Side-chain swaps in a nanobody against a DUF4288 protein

The target is a DUF4288 domain-containing protein from Verrucomicrobiota: MQGWYSVRSVFRSDRTEDGQPRRSFEERVVLFRAASFEDALAKGEVEAKCYSAHAADSPHYHMLDHLVAYYIHSDEVLCDGDEVWSCFRDMDTSDELFLKKIFEDENESLTNVWRQKPEA

The starting nanobody, numbered sequentially along its chain: QVQLVESGGGLAKPGGSLRLSCVATGTTGRMFVGGWYRQAPGKDRELVAEITYDGDTIYADSVKGRFTISRDDAKNAVYLQMSDLKSEDTAVYYCNIALIREGDDYYRRRRYWGQGTRVTVSS

Folding the sequences together gives this model.
Amino acid sequence: MQGWYSVRSVFRSDRTEDGQPRRSFEERVVLFRAASFEDALAKGEVEAKCYSAHAADSPHYHMLDHLVAYYIHSDEVLCDGDEVWSCFRDMDTSDELFLKKIFEDENESLTNVWRQKPEA
Amino acid sequence: QVQLVESGGGLAKPGGSLRLSCVATGTTGRMFVGGWYRQAPGKDRELVAEITYDGDTIYADSVKGRFTISRDDAKNAVYLQMSDLKSEDTAVYYCNIALIREGDDYYRRRRYWGQGTRVTVSS
């Protein structure tokens, strides 16, 4: 029985900016039709390895040893409003500090450098 | 804290046998994939054998017919039975286990490495 799953994978990009080492981390969520969580995890690992092997500056791009498969509660067709990903973080912190630590500019970029296309 | 506890290495004569064991402790997860890699001096780490969640196995060509991988899910353990050992099997053997934490809506998978156990085959 096939269902929809999201799989989150995590990557590290090592680069040099102005002579200084820089590290960036990418979280990706990719949809899969799968027969089970295990099938989704297996498909997700294959996709993530392929992604990291074909990324720009491939020697500096590394898949981390962490995947999460999420079951999507939908029928065979995804519709507007279907929840495709959810994540809980257990942190004993204030609202303001949580948002700053996880989601604000110093800790989360609003630019995906891998989506830049070459000219022509 | 997850730890992989490896055992069973040591010295063997050509044609002999050894059984490697690896047990994942410090976890409530279950084994998704278990495997053994090896690294001989001056060489890259290479896959020796792997067993998947559905029981499928993969072996390096150099060990087919001589080595058998198995798993015990109740113990979160993976085993490598090595028979007809050859000098070229001399290496440090590393256990690799991917563990799954199961939730109602999420399965989380992480891979872990053992510290290695030495196998030496010499006359």

Nothing here is measured; all structures and binding effects are computational predictions.

1. The first candidate swaps Y53N and R109S in the nanobody. Y53, in CDR2, rests against target E38. R109, in CDR3, touches target L41 and L67, pairs backbones with L67 and forms a salt bridge with E45. Does predicted affinity rise or fall? It falls, and the starting design remains the template. No reliable pose emerges. Both replacements are smaller and may give up useful packing, but their effects cannot be separated.

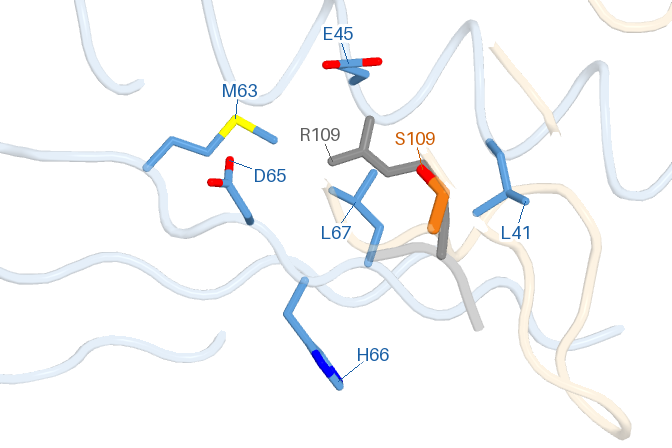
R109S, overlaid on the earlier pose near target L41, E45 and L67, with the old side chain gray, the new one orange and target residues blue. Here and below, any dashes link polar atoms that lie close in one sampled model; a bond that most other predictions lack is treated as absent in the text.

2. Y106L replaces a CDR3 tyrosine that lies against target V68, Y70 and S86 and hydrogen-bonds to S86. What happens to target engagement? Probably little, so the template stays. Leucine keeps V68 and Y70 and trades S86 for target W85 and C87, suggesting that the hydrogen bonds are dispensable.

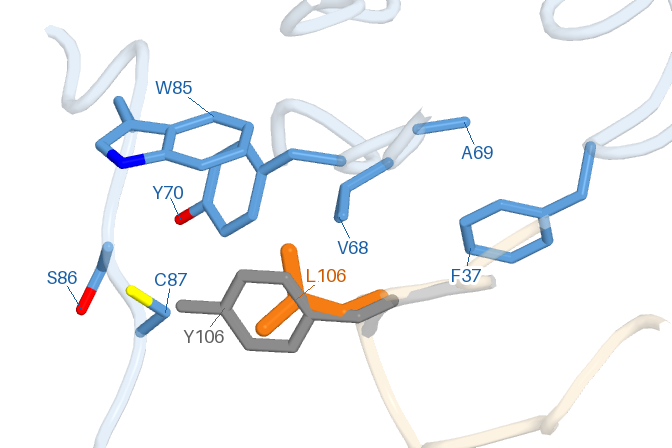
Y106L beside target V68, Y70, W85, S86 and C87.

3. R109L alone replaces the arginine that touches target L41 and L67 and bridges to E45. Is predicted binding improved or set back? It improves, and this candidate becomes the template. The salt bridge goes, but the packing and backbone bond remain, and nanobody R111 gains a backbone bond to target D65. A compact hydrophobic side chain probably suits the two target leucines better than a charged one.

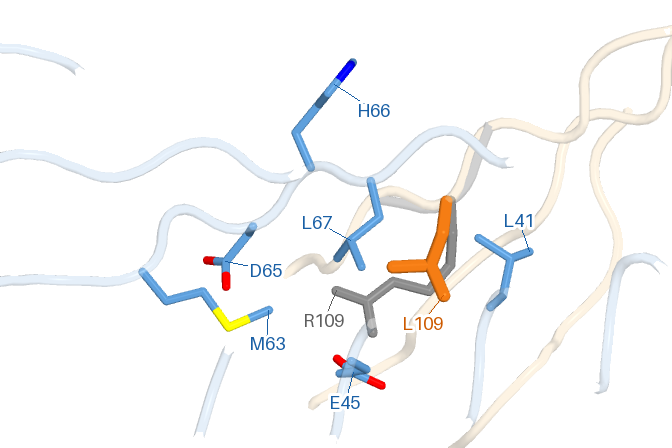
R109L among target L41, E45 and L67.

4. Y53F removes the hydroxyl from the ring touching target E38, while L109Y replaces the leucine against target L41 and L67. How does modelled binding compare with the template's? It is far worse, and both swaps are dropped. F53 still touches E38, and Y109 adds a hydrogen bond to target E45, but nanobody R110 loses target D65 and H66. The bulkier residue at 109 may displace the loop.

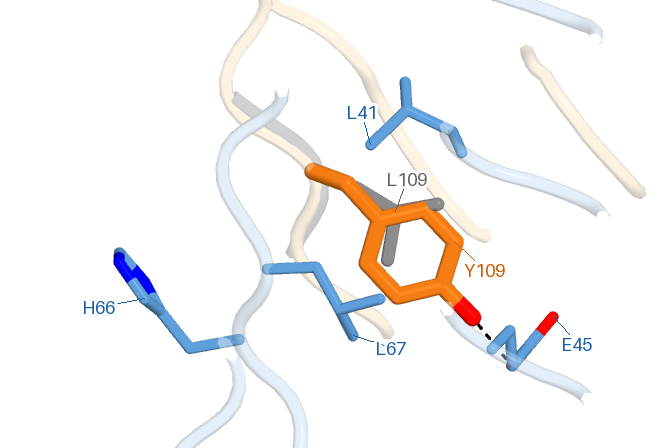
L109Y near target L41, E45, H66 and L67.

5. Y107F changes a CDR3 ring that sits against target F37 and L41 and pairs backbones with A69. Does it weaken or strengthen the predicted association? Neither, and the template stands. Phenylalanine keeps all these contacts, so the hydroxyl seems unnecessary on this hydrophobic patch.

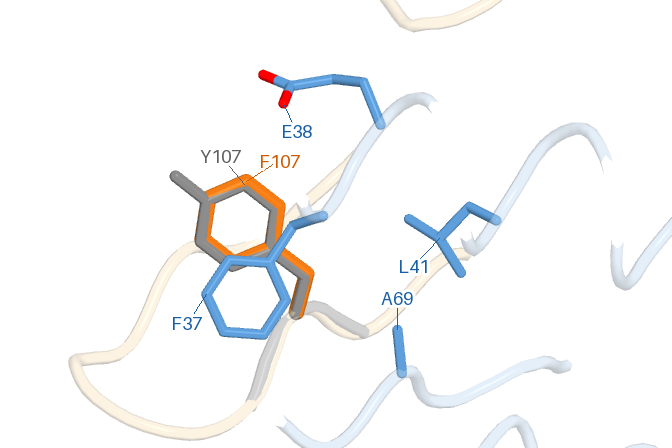
Y107F beside target F37, L41 and A69.

6. F32Y alters a CDR1 ring lying on target helix residues E38, L41 and A42, and L109F replaces the leucine touching target L41 and L67. Is affinity expected to be gained or lost? Much is lost, and neither swap is kept. The model finds no trustworthy pose. A ring at 109 is again a suspect, though this pair alone cannot establish that.

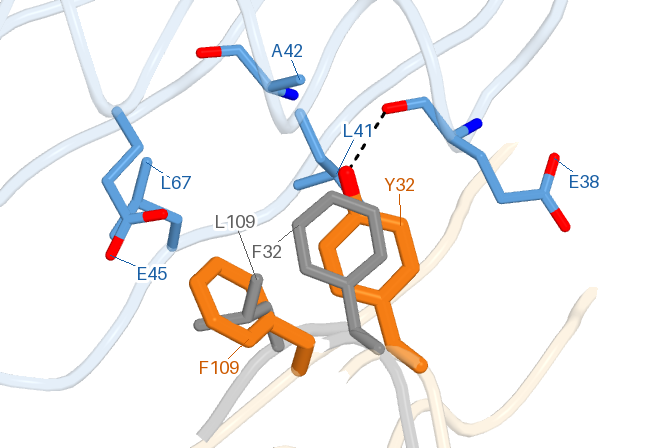
F32Y and L109F near target E38, L41, A42 and L67.

7. Y106W enlarges the ring on target V68, Y70 and S86, while Y107N replaces the one on target F37 and L41. What follows for engagement? It is predicted to be much weaker, so the template is unchanged. The pose is uncertain. Tryptophan may crowd its site, or asparagine may leave the hydrophobic patch poorly covered.

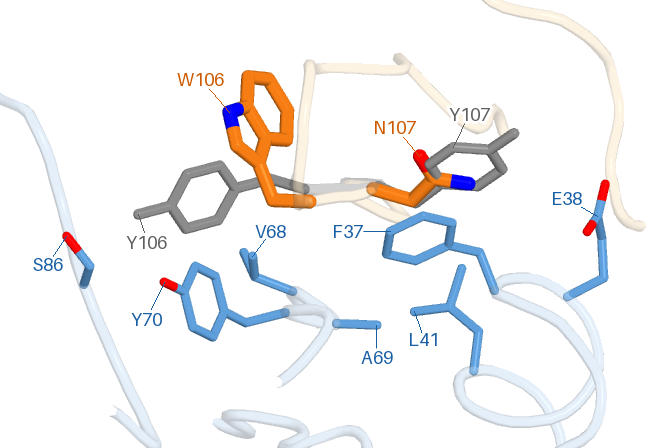
Y106W and Y107N near target F37, L41, V68, Y70 and S86.

8. The next candidate combines D105E and R110Y in CDR3. D105 touches target Y70, pairs backbones with Y71 and hydrogen-bonds to H73; R110 touches target H66 and bonds to the D65 backbone. Is this an improvement or a regression? Predicted binding is on par, and the template stays. E105 preserves the aspartate's contacts and adds packing on H73, while Y110 keeps H66 but loses D65. Either both swaps are tolerated or their effects cancel.

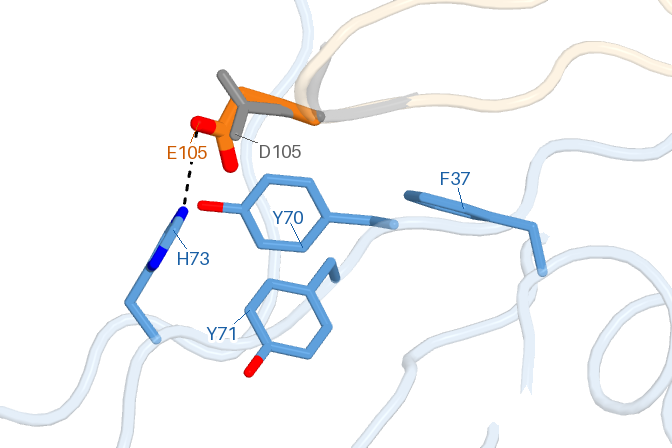
D105E beside target Y70, Y71 and H73.

9. G29D changes a CDR1 glycine with no steady target contact, and R108D reverses the charge of a CDR3 residue resting on target H66 and V68. How does this candidate compare? It is predicted to bind better, and both swaps enter the template. D108 hydrogen-bonds to H66, while D29 stays clear of the target. The new bond may help, but other hydrogen bonds to target S86 and D65 disappear, and neither swap is tested alone.

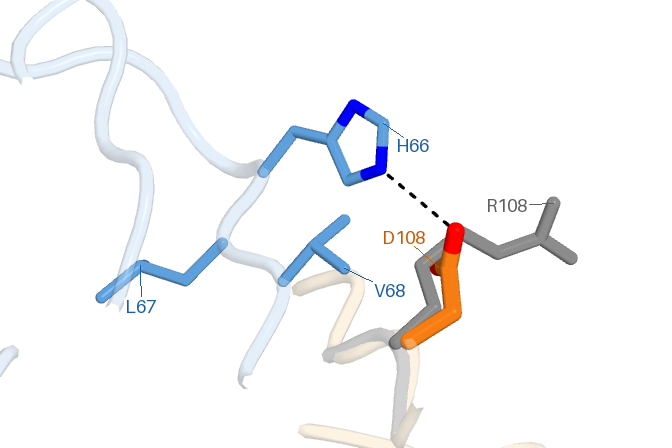
R108D beside target H66, L67 and V68.

10. R30Y replaces the CDR1 arginine salt-bridged to target E38, and L109Q replaces the leucine against target L41 and L67. Does the modelled association strengthen or weaken? It weakens, and both are discarded. Y30 makes a hydrogen bond to E38, and Q109 keeps the leucine's contacts. The lost charge pair could be responsible, as could a polar amide next to hydrophobic side chains.

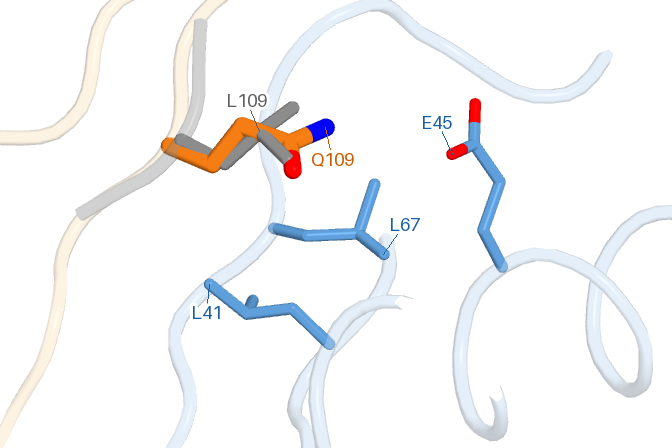
L109Q among target L41, E45 and L67.

11. F32Y now comes alone, adding a hydroxyl to the ring on target E38, L41 and A42. Does predicted affinity go up or down? It stays about level, as does the choice of template. Tyrosine adds hydrogen bonds to the target helix backbone without evident benefit. This tolerance points to L109F as the likelier problem in candidate 6, although the template has changed since.

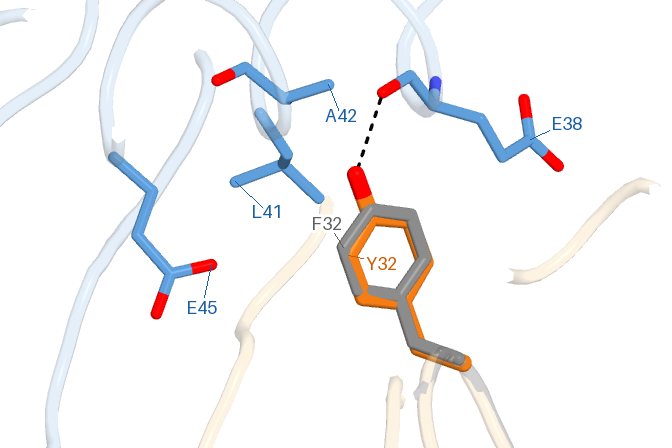
F32Y against target E38, L41 and A42.

12. Y106F removes the hydroxyl from the ring contacting target V68, Y70 and S86, and L109K puts a positive charge where leucine meets target L41 and L67. What is the consequence for engagement? It is probably weaker, so neither is adopted. F106 loses S86, and K109 restores a salt bridge to target E45. Since leucine is tolerated at 106 and outdoes arginine at 109, lysine is the likelier cause.

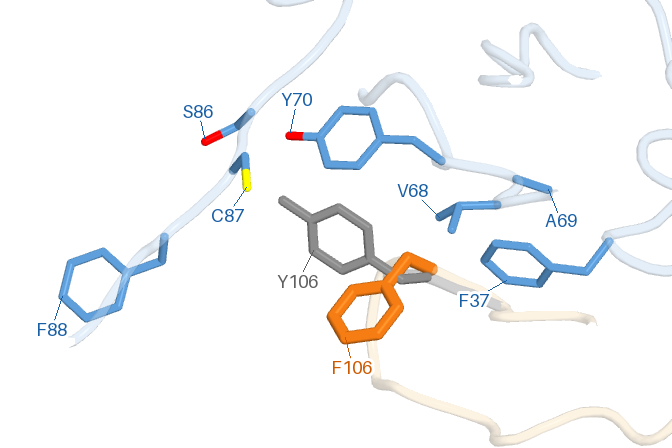
Y106F near target V68, Y70 and S86.

13. Y106E puts an acid in place of the tyrosine on target V68, Y70 and S86. Is predicted binding better or worse? It is about the same, and the template is retained. Glutamate loses S86 but still lies against V68 and Y70, probably through its methylene groups. This position apparently needs no ring.

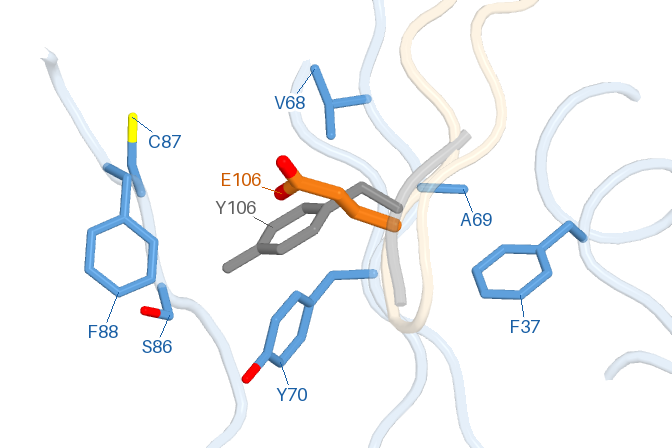
Y106E near target V68, Y70 and S86.

14. Y53R replaces the ring touching target E38, and Y106D shortens the side chain on target V68, Y70 and S86. How does this pair fare against the template? It is expected to bind worse and is set aside. R53 gains a salt bridge to E38, but D106 reaches only Y70, and nanobody F32 loses target L41. Aspartate may be too short to cover V68, or arginine may disturb packing on the helix.

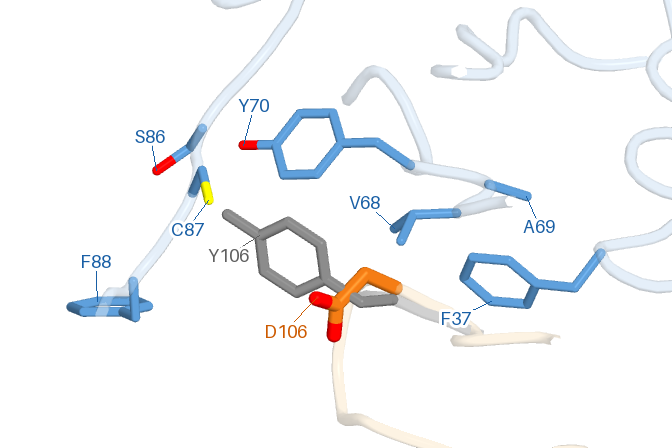
Y106D near target V68, Y70 and S86.

15. L109Y returns by itself, replacing the leucine against target L41 and L67. Does it strengthen or weaken the predicted association? It weakens it greatly, so leucine stays. Y109 again hydrogen-bonds to target E45, but nanobody Y107 loses target L41. This swap alone could account for candidate 4, and the ring is probably too bulky for the site.

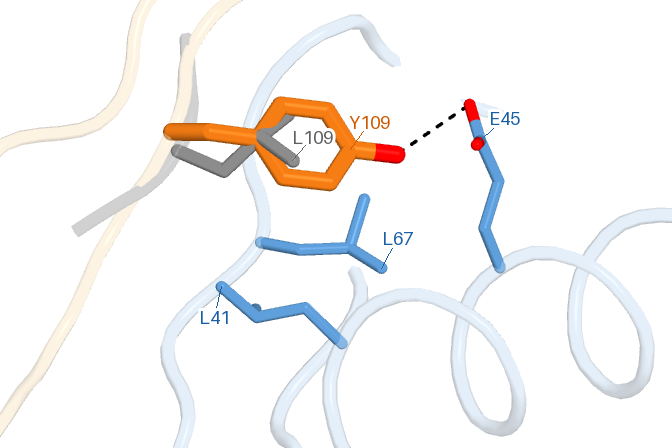
L109Y among target L41, E45 and L67.

16. I58T in CDR2 and A98G in CDR3 change two residues with no steady target contact. Does the candidate gain or lose affinity? It is predicted to gain, and both swaps are kept. Neither new residue contacts the target, but nanobody L109 now touches target E45, and framework W113 hydrogen-bonds to target D65. The loop may settle differently, though the contacts do not reveal which swap helps or why.

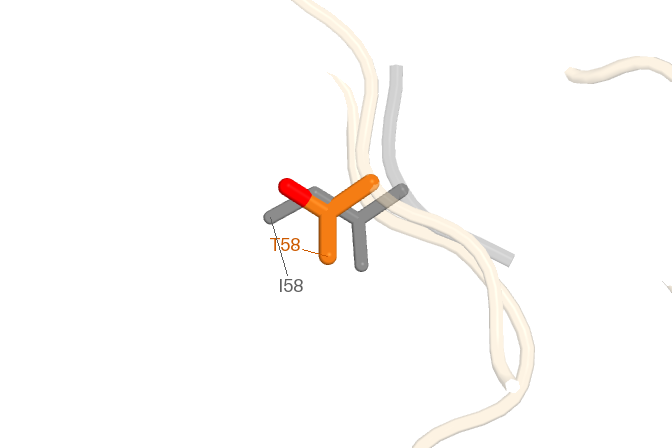
I58T, with no target residue close enough to be drawn.

The best design carries G29D, I58T, A98G, R108D and R109L, and is predicted to bind far better than the start: QVQLVESGGGLAKPGGSLRLSCVATGTTDRMFVGGWYRQAPGKDRELVAEITYDGDTTYADSVKGRFTISRDDAKNAVYLQMSDLKSEDTAVYYCNIGLIREGDDYYDLRRYWGQGTRVTVSS

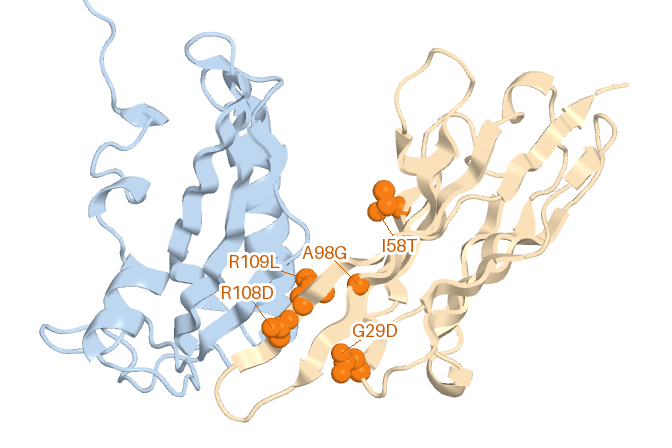
The final complex, with the target pale blue, the nanobody pale orange and the changed side chains as orange spheres.

The predictions favor a CDR3 whose backbone pairs with target D65, L67, A69 and Y71 through nanobody positions 111, 109, 107 and 105. The clearest side-chain preference is leucine at 109, beside target L41. Rings there fare much worse, and charged or polar residues look unfavorable even when they reach target E45, which nanobody R111 already engages.

Elsewhere in the nanobody, the models favor tyrosine or phenylalanine at 107, against target F37 and L41, and at 32, on the helix. Position 106 accepts tyrosine, leucine or glutamate, all long enough to cover target V68 and Y70. An acid at 105 suits target H73, and D108 beside target H66 is worth keeping with D29, as is the T58 and G98 pair. R30 and Y53, both facing target E38, are safest left alone, as are Y106 and Y107 if the alternative is tryptophan, aspartate or asparagine, though those swaps are only tested in pairs. Above all, the predictions discourage trading a good hydrophobic fit for an extra hydrogen bond or salt bridge.